The target is a bacterial RloB domain-containing protein.

Target sequence: MLTTILLVGEGKTEFVFLSHLKSLYIQRNCGIKLTIRNARGKGPEHIVDFAVRQRYNAAYDRVAVLLDTDLAWPDATKKKARKNKLTLLGSTPCIEGFLLDILAQYVPPETPACKQRCTDIIAGSLLEQESFQTQFTQELLEARRSDIAILDELLKYFE

Starting nanobody, numbered sequentially along the chain: QVQLQESGGGLVQAGGSLRLSCAASGSISSFDSMGWYRQAPGKQREFVAISVRNSELYAGSVKGRFTISRDNAKNTVYLQMNSLEPEDTAVYYCNVYQKRREYWGQGTQVTVSA

Backbone model:
Amino acid sequence: MLTTILLVGEGKTEFVFLSHLKSLYIQRNCGIKLTIRNARGKGPEHIVDFAVRQRYNAAYDRVAVLLDTDLAWPDATKKKARKNKLTLLGSTPCIEGFLLDILAQYVPPETPACKQRCTDIIAGSLLEQESFQTQFTQELLEARRSDIAILDELLKYFE
Amino acid sequence: QVQLQESGGGLVQAGGSLRLSCAASGSISSFDSMGWYRQAPGKQREFVAISVRNSELYAGSVKGRFTISRDNAKNTVYLQMNSLEPEDTAVYYCNVYQKRREYWGQGTQVTVSA
Repeated sequence: MLTTILLVGEGKTEFVFLSHLKSLYIQRNCGIKLTIRNARGKGPEHIVDFAVRQRYNAAYDRVAVLLDTDLAWPDATKKKARKNKLTLLGSTPCIEGFLLDILAQYVPPETPACKQRCTDIIAGSLLEQESFQTQFTQELLEARRSDIAILDELLKYFE
Repeated sequence: QVQLQESGGGLVQAGGSLRLSCAASGSISSFDSMGWYRQAPGKQREFVAISVRNSELYAGSVKGRFTISRDNAKNTVYLQMNSLEPEDTAVYYCNVYQKRREYWGQGTQVTVSA
């Protein structure tokens, strides 16, 4: 029985990170078909609308959307997500902050500081999947998920 | 409170090696990460290396030359520094991260002469 899953990321960094997770956890013939989309949207309203359109145009058993939390999610956007059975996963304050939390590093409250700190600590570009292969291993992710609720929730989509 | 004490700094000629030590007041196996930073005169403190669970990350400028390790029996984290260059001259700080809080040592001076 094949389970069909859609994961929607806000931008290229999220797309690359989710693709890295797929390469770590999803094997051929594992009973999961996981599709990753880059919404290229500006703000949570656009990204949720994109995910709703994807779900309208194709059947998926589960849909999750990875969103930054540095801007509040409007109530109408949250209601639309619930109505369309989308799970919203928040990265705080942004994807870069989430990556720092995985590495057990200080997470600045401001998004620009998170981006700079990732540049300082993580070798290579976060727009390249190769940068994740040696620095965000399956062993690390499994060790950290017990301390990071959103990481644990996200990884369950790959199981 | 976590208290950290660095040791092992000193004067060494270029091409030489040093091993820095960081003794911790708490069990090092309980920390989320441990690492090393450095600050050269007139520069900002910069990342050198971290150990988080089974993963180790290094700044590009030290990768291949420096190795972070730990000895749980001695409750100590090490930074083995090989092939030292004058630009490695800095105060080196041990850093611990636990329950989303940072703890820092007092620092140990490393000076690499030409």

All structures and outcomes here were computed rather than measured, with each effect based on how a predicted model of the interface was rated.

## Ser33Ala

Ser33, in the nanobody's CDR1, rested against the target's Ala104 and hydrogen-bonded to that residue's backbone and to Gln105. With alanine there, predicted affinity was lower. Ala33 only grazed the target's Leu103, Ala104 and Gln105, and the binder's Tyr97 lost its packing against Tyr106. The missing hydroxyl was the likely cause, since a methyl side chain cannot form hydrogen bonds.

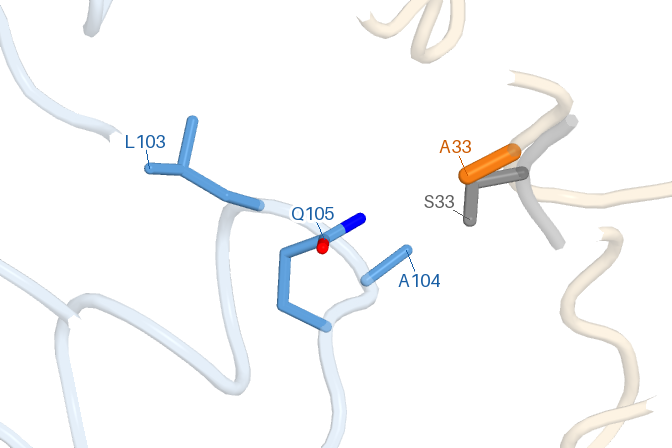
Ser33Ala near the target's Leu103, Ala104 and Gln105, with the old side chain in gray, the new one in orange and target residues in blue. Only one of the repeated predictions is pictured each time, with dashes for its possible hydrogen bonds; some don't hold up in repeat predictions, and the text doesn't count them.

## Ser33Asn

The next variant replaced the same hydrogen-bonding serine with asparagine. This swap was predicted to destabilize the complex severely, and the model found no reliable binding arrangement. Taken with the alanine result, that suggested the site needs a side chain that is both polar and very small.

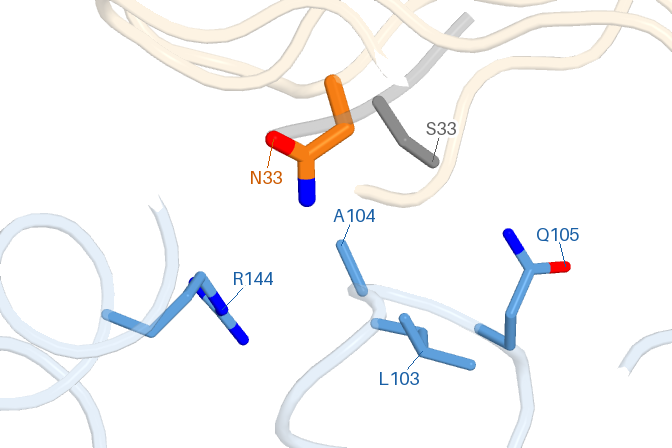
Ser33Asn with the target's Leu103, Ala104, Gln105 and Arg144.

## Glu102Tyr

Glu102, in CDR3, lay against the target's Tyr106 and formed a salt bridge with Arg117. Tyrosine came out far behind in the prediction. The variant could not be placed on the target with confidence, so its contacts were unknown. Losing the negative charge, adding a bulky ring, or both could have been responsible.

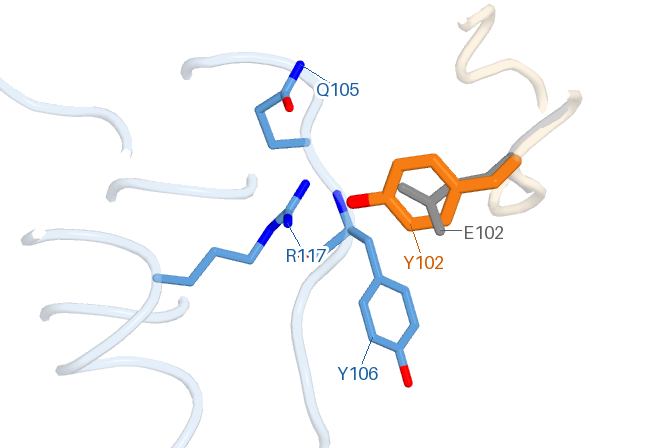
Glu102Tyr laid onto the earlier design's pose, with the target's Gln105, Tyr106 and Arg117.

## Asp32Glu

Asp32, in CDR1, formed a salt bridge with the target's Arg144 while sitting near the like-charged Asp147. Lengthening it by one methylene decreased predicted affinity sharply. Glu32 barely reached Ala104 or Arg144, the nanobody shifted on the target, and its framework Tyr37 lost a hydrogen bond to Arg117. The charge was unchanged, so the salt bridge probably depended on aspartate's shorter reach.

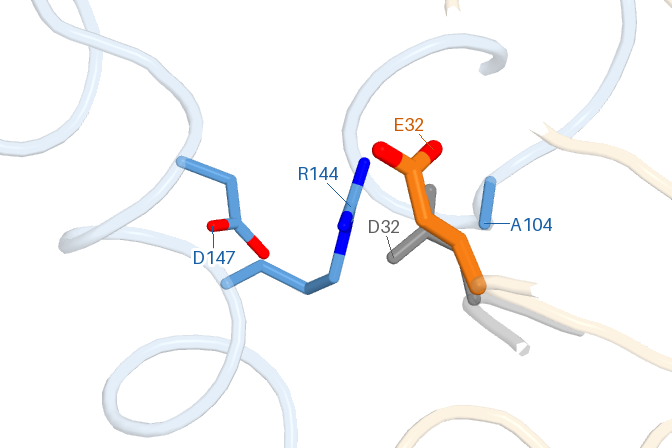
Asp32Glu with the target's Ala104, Arg144 and Asp147.

## Leu57Ala

Leu57, in CDR2, packed against the target's Leu103 and Gln135. Predicted affinity was much lower with alanine, and no dependable pose emerged. Trimming leucine to a methyl group presumably removed hydrophobic surface that helped seat the loop.

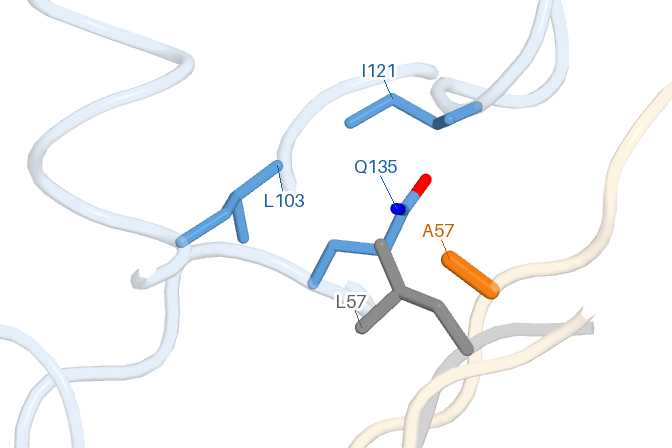
Leu57Ala with the target's Leu103, Ile121 and Gln135.

## Val52Ile

Val52, also in CDR2, touched two target leucines, Leu103 and Leu140. Isoleucine, just one carbon larger, was predicted to destabilize the complex substantially. Ile52 kept the contact with Leu103 but lost the one with Leu140. The larger side chain may have been unable to settle against both.

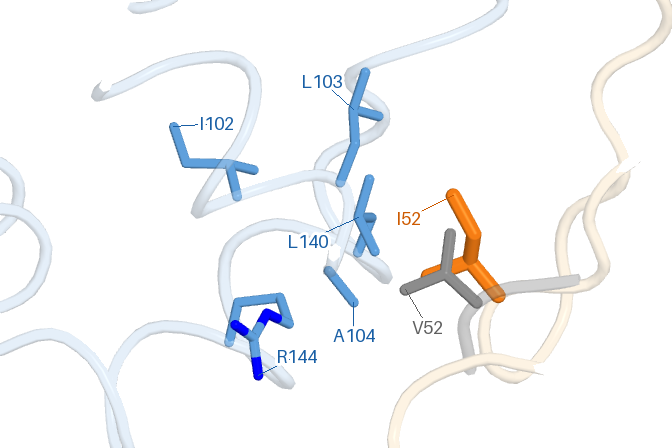
Val52Ile with the target's Ile102, Leu103, Ala104, Leu140 and Arg144.

## Tyr97Ile

Tyr97, in CDR3, lay along the target's Ala104, Gln105 and Tyr106 and hydrogen-bonded to the Gln105 backbone. The swap to isoleucine left predicted affinity about the same, and it was not kept.

Ile97 still packed against Gln105 and Tyr106. Elsewhere, the binder's Tyr37 lost its hydrogen bond to Arg117, and its Arg100 came near the like-charged Arg144. Nonpolar packing at position 97 appeared sufficient, even without a ring or hydroxyl.

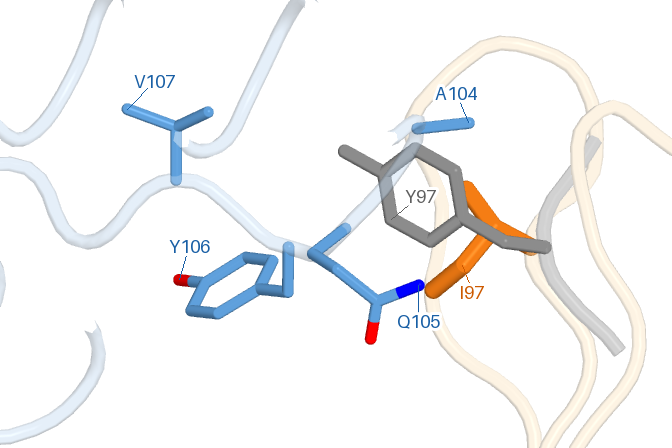
Tyr97Ile with the target's Ala104, Gln105, Tyr106 and Val107.

## Val52Leu

This variant put leucine in place of the valine that contacted the target's Leu103 and Leu140. It came out well behind in the prediction. Leu52 touched both leucines, although the neighboring binder residue, Arg53, no longer packed against Ala143. Those contacts hardly explained so large a drop, but the two results at position 52 suggested little room for anything bigger than valine.

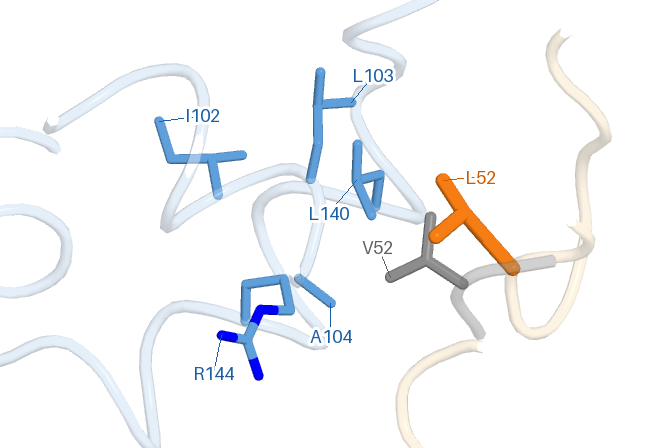
Val52Leu with the target's Ile102, Leu103, Ala104, Leu140 and Arg144.

## Glu102Asn

Here the binder's Glu102, which touched Tyr106 and paired with Arg117 on the target, became a shorter, neutral asparagine. Predicted affinity decreased steeply, again without a trustworthy pose. A large neutral residue and a small one had now fared similarly, pointing to the lost charge more than to bulk.

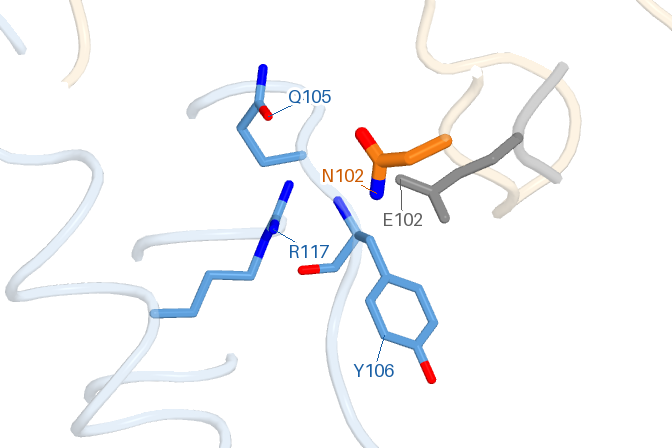
Glu102Asn with the target's Gln105, Tyr106 and Arg117.

## Ser55Thr

Ser55, in CDR2, only brushed the target's Thr137 and Leu140. Predicted affinity was higher with threonine. Thr55 packed against Gln135, so the added methyl group probably turned a loose approach into a useful contact while keeping the residue compact. This variant became the best design so far, and the following swaps were made on it.

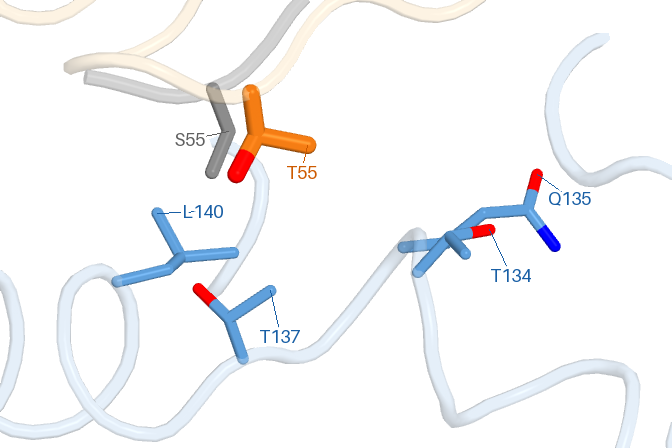
Ser55Thr with the target's Thr134, Gln135, Thr137 and Leu140.

## Thr55Lys

The new Thr55, resting against the target's Gln135, was swapped for lysine. The change was predicted to destabilize the complex greatly relative to the best design so far.

Lys55 hydrogen-bonded to the backbone of the target's Thr134, and the binder's Glu102 regained the Arg117 salt bridge, which the Thr55 design lacked. However, the Gln135 packing disappeared, and the binder's Leu57 lost contacts it had been making with Ile121 and Ile122. The long, charged side chain probably disturbed CDR2 packing more than the polar contacts could offset.

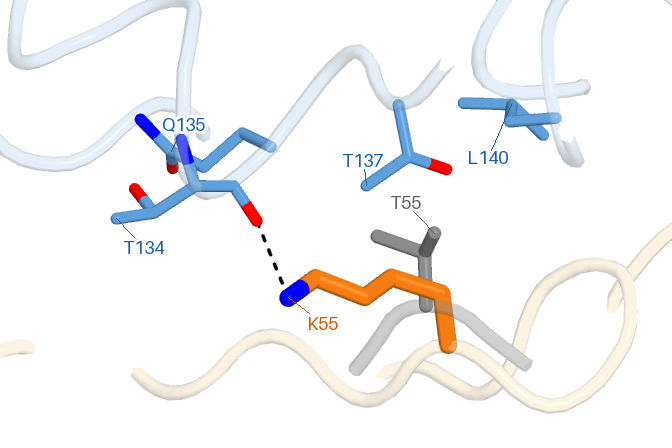
Thr55Lys with the target's Thr134, Gln135, Thr137 and Leu140.

## Tyr97Phe

Phenylalanine removed only the hydroxyl from Tyr97, which packed along the target's Ala104, Gln105 and Tyr106 and bonded to the Gln105 backbone. The variant came out roughly level in the prediction, so tyrosine stayed. Phe97 kept that packing without the hydrogen bond, and the binder's Ser33 picked up packing against Ala104. As with isoleucine, the hydroxyl seemed dispensable.

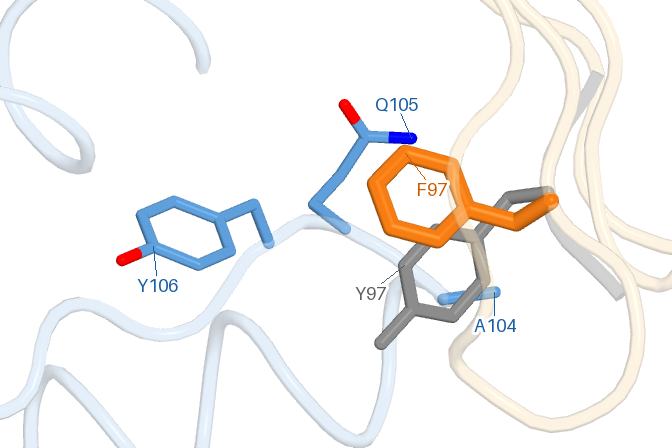
Tyr97Phe with the target's Ala104, Gln105 and Tyr106.

## Tyr97Asn

The same tyrosine, lying across the target's Ala104 to Tyr106 loop, was next replaced by asparagine. Predicted affinity was far lower.

Asn97 touched Gln105 and hydrogen-bonded to the Tyr106 backbone, but the nanobody moved. Its Ser33, Tyr37 and Phe47 gained packing against Ala104, Ile121 and Gln135, respectively. Meanwhile its Asp32 pulled away from Asp147 and lost the Arg144 salt bridge, and Tyr37 lost its hydrogen bond to Gln105. Position 97 apparently needed the nonpolar bulk shared by tyrosine, phenylalanine and isoleucine.

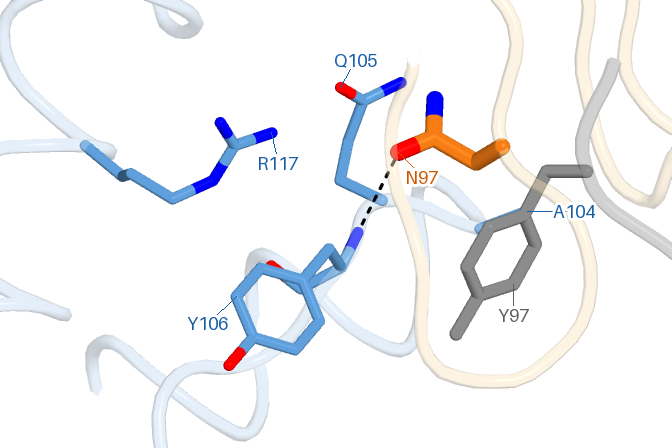
Tyr97Asn with the target's Ala104, Gln105, Tyr106 and Arg117.

## Arg100Ser

Arg100, in CDR3, formed a salt bridge with the target's Asp101 and hydrogen-bonded to the backbone of Asp147. Serine brought a large decrease in predicted affinity.

Ser100 made no consistent contact with the target. The binder's Leu57 also came away from Ile121 and Ile122, although its Thr55 gained contact with Leu140 and its Glu102 paired with Arg117. Serine most likely lacked both the reach and the charge to engage this acidic patch.

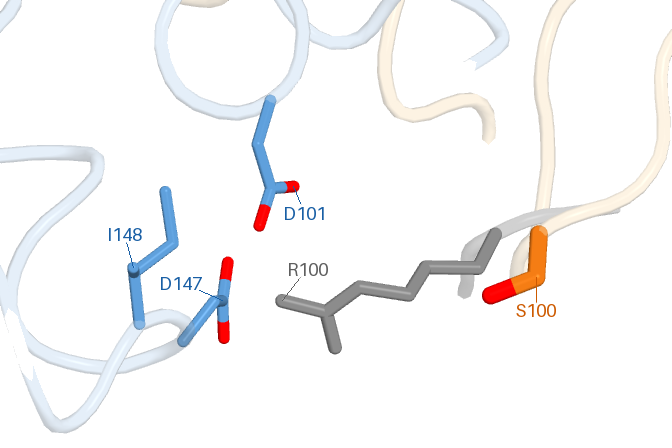
Arg100Ser with the target's Asp101, Asp147 and Ile148.

## Ile50Leu

Ile50, in CDR2, packed against the target's Gln105. Predicted affinity was essentially unchanged with leucine, and the swap was not carried forward. Leu50 made the same contact, suggesting that the branching pattern mattered little at this size.

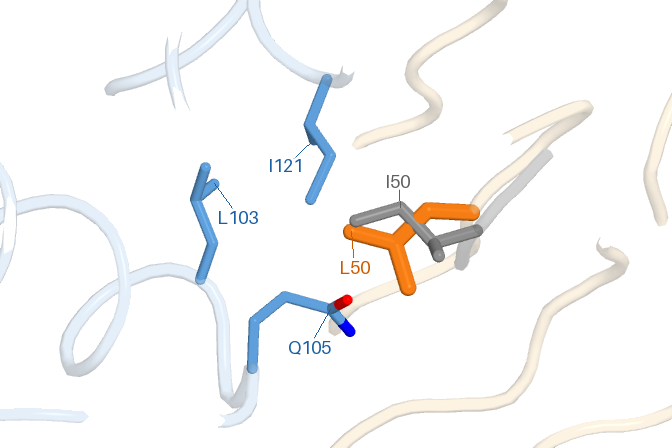
Ile50Leu with the target's Leu103, Gln105 and Ile121.

## Arg53Val

In the best design so far, CDR2's Arg53 packed against the target's Leu140 and Ala143, without the Asp147 salt bridge it had made in the starting design. Valine was predicted to stabilize the complex, and the swap was kept.

Val53 retained both packing contacts and added one with Glu139. Arginine seemed to have been serving mainly as nonpolar surface against this target helix, which valine could supply with less flexibility and no positive charge near the target's Arg144.

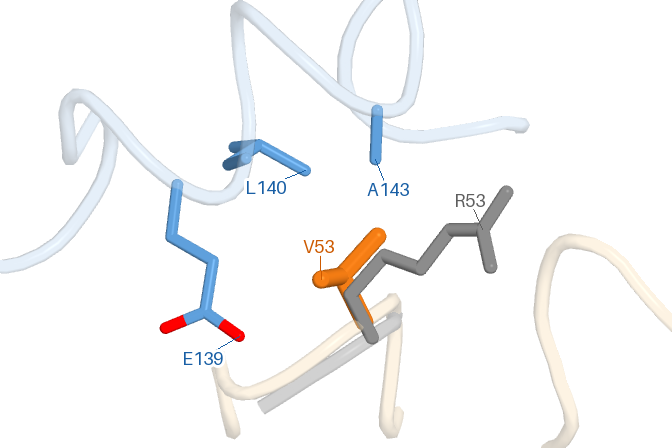
Arg53Val with the target's Glu139, Leu140 and Ala143.

## The final design

The best design overall carried Arg53Val + Ser55Thr. Its predicted affinity was much higher than that of the starting nanobody, and its interface was modelled with confidence.

Final sequence: QVQLQESGGGLVQAGGSLRLSCAASGSISSFDSMGWYRQAPGKQREFVAISVVNTELYAGSVKGRFTISRDNAKNTVYLQMNSLEPEDTAVYYCNVYQKRREYWGQGTQVTVSA

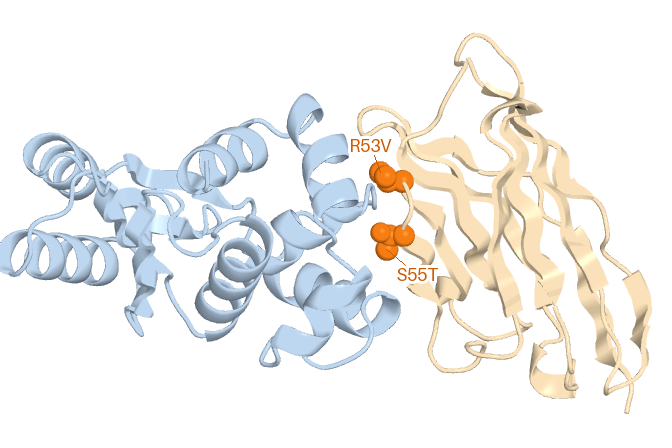
The whole final complex, with the target in pale blue, the binder in pale orange and the Arg53Val + Ser55Thr side chains as orange spheres.

## What the predictions favored

Against the target's Leu103, Gln135 and Glu139 to Ala143 surface, the predictions favored close, mostly nonpolar CDR2 packing: valine at binder positions 52 and 53, threonine at 55 and leucine at 57. Isoleucine and leucine served equally at 50. Along the target's Ala104 to Tyr106 loop, they favored a small hydrogen-bonding serine at 33 and an aromatic or sizeable aliphatic residue at 97.

Around that packing, they favored the binder's Asp32 opposite the target's Arg144 and its Arg100 opposite Asp101. Glutamate was also preferred at binder position 102, although its Arg117 salt bridge came and went and was absent from the final model. The binder's Tyr37, Phe47, Asn54 and Lys99 contacted the target in that model too, but were never varied.

The swaps to avoid, by these predictions, were enlarging binder residue 32, 33 or 52, removing the hydroxyl at 33, trimming Leu57, placing lysine at 55 or a small polar residue at 97, and neutralizing 100 or 102.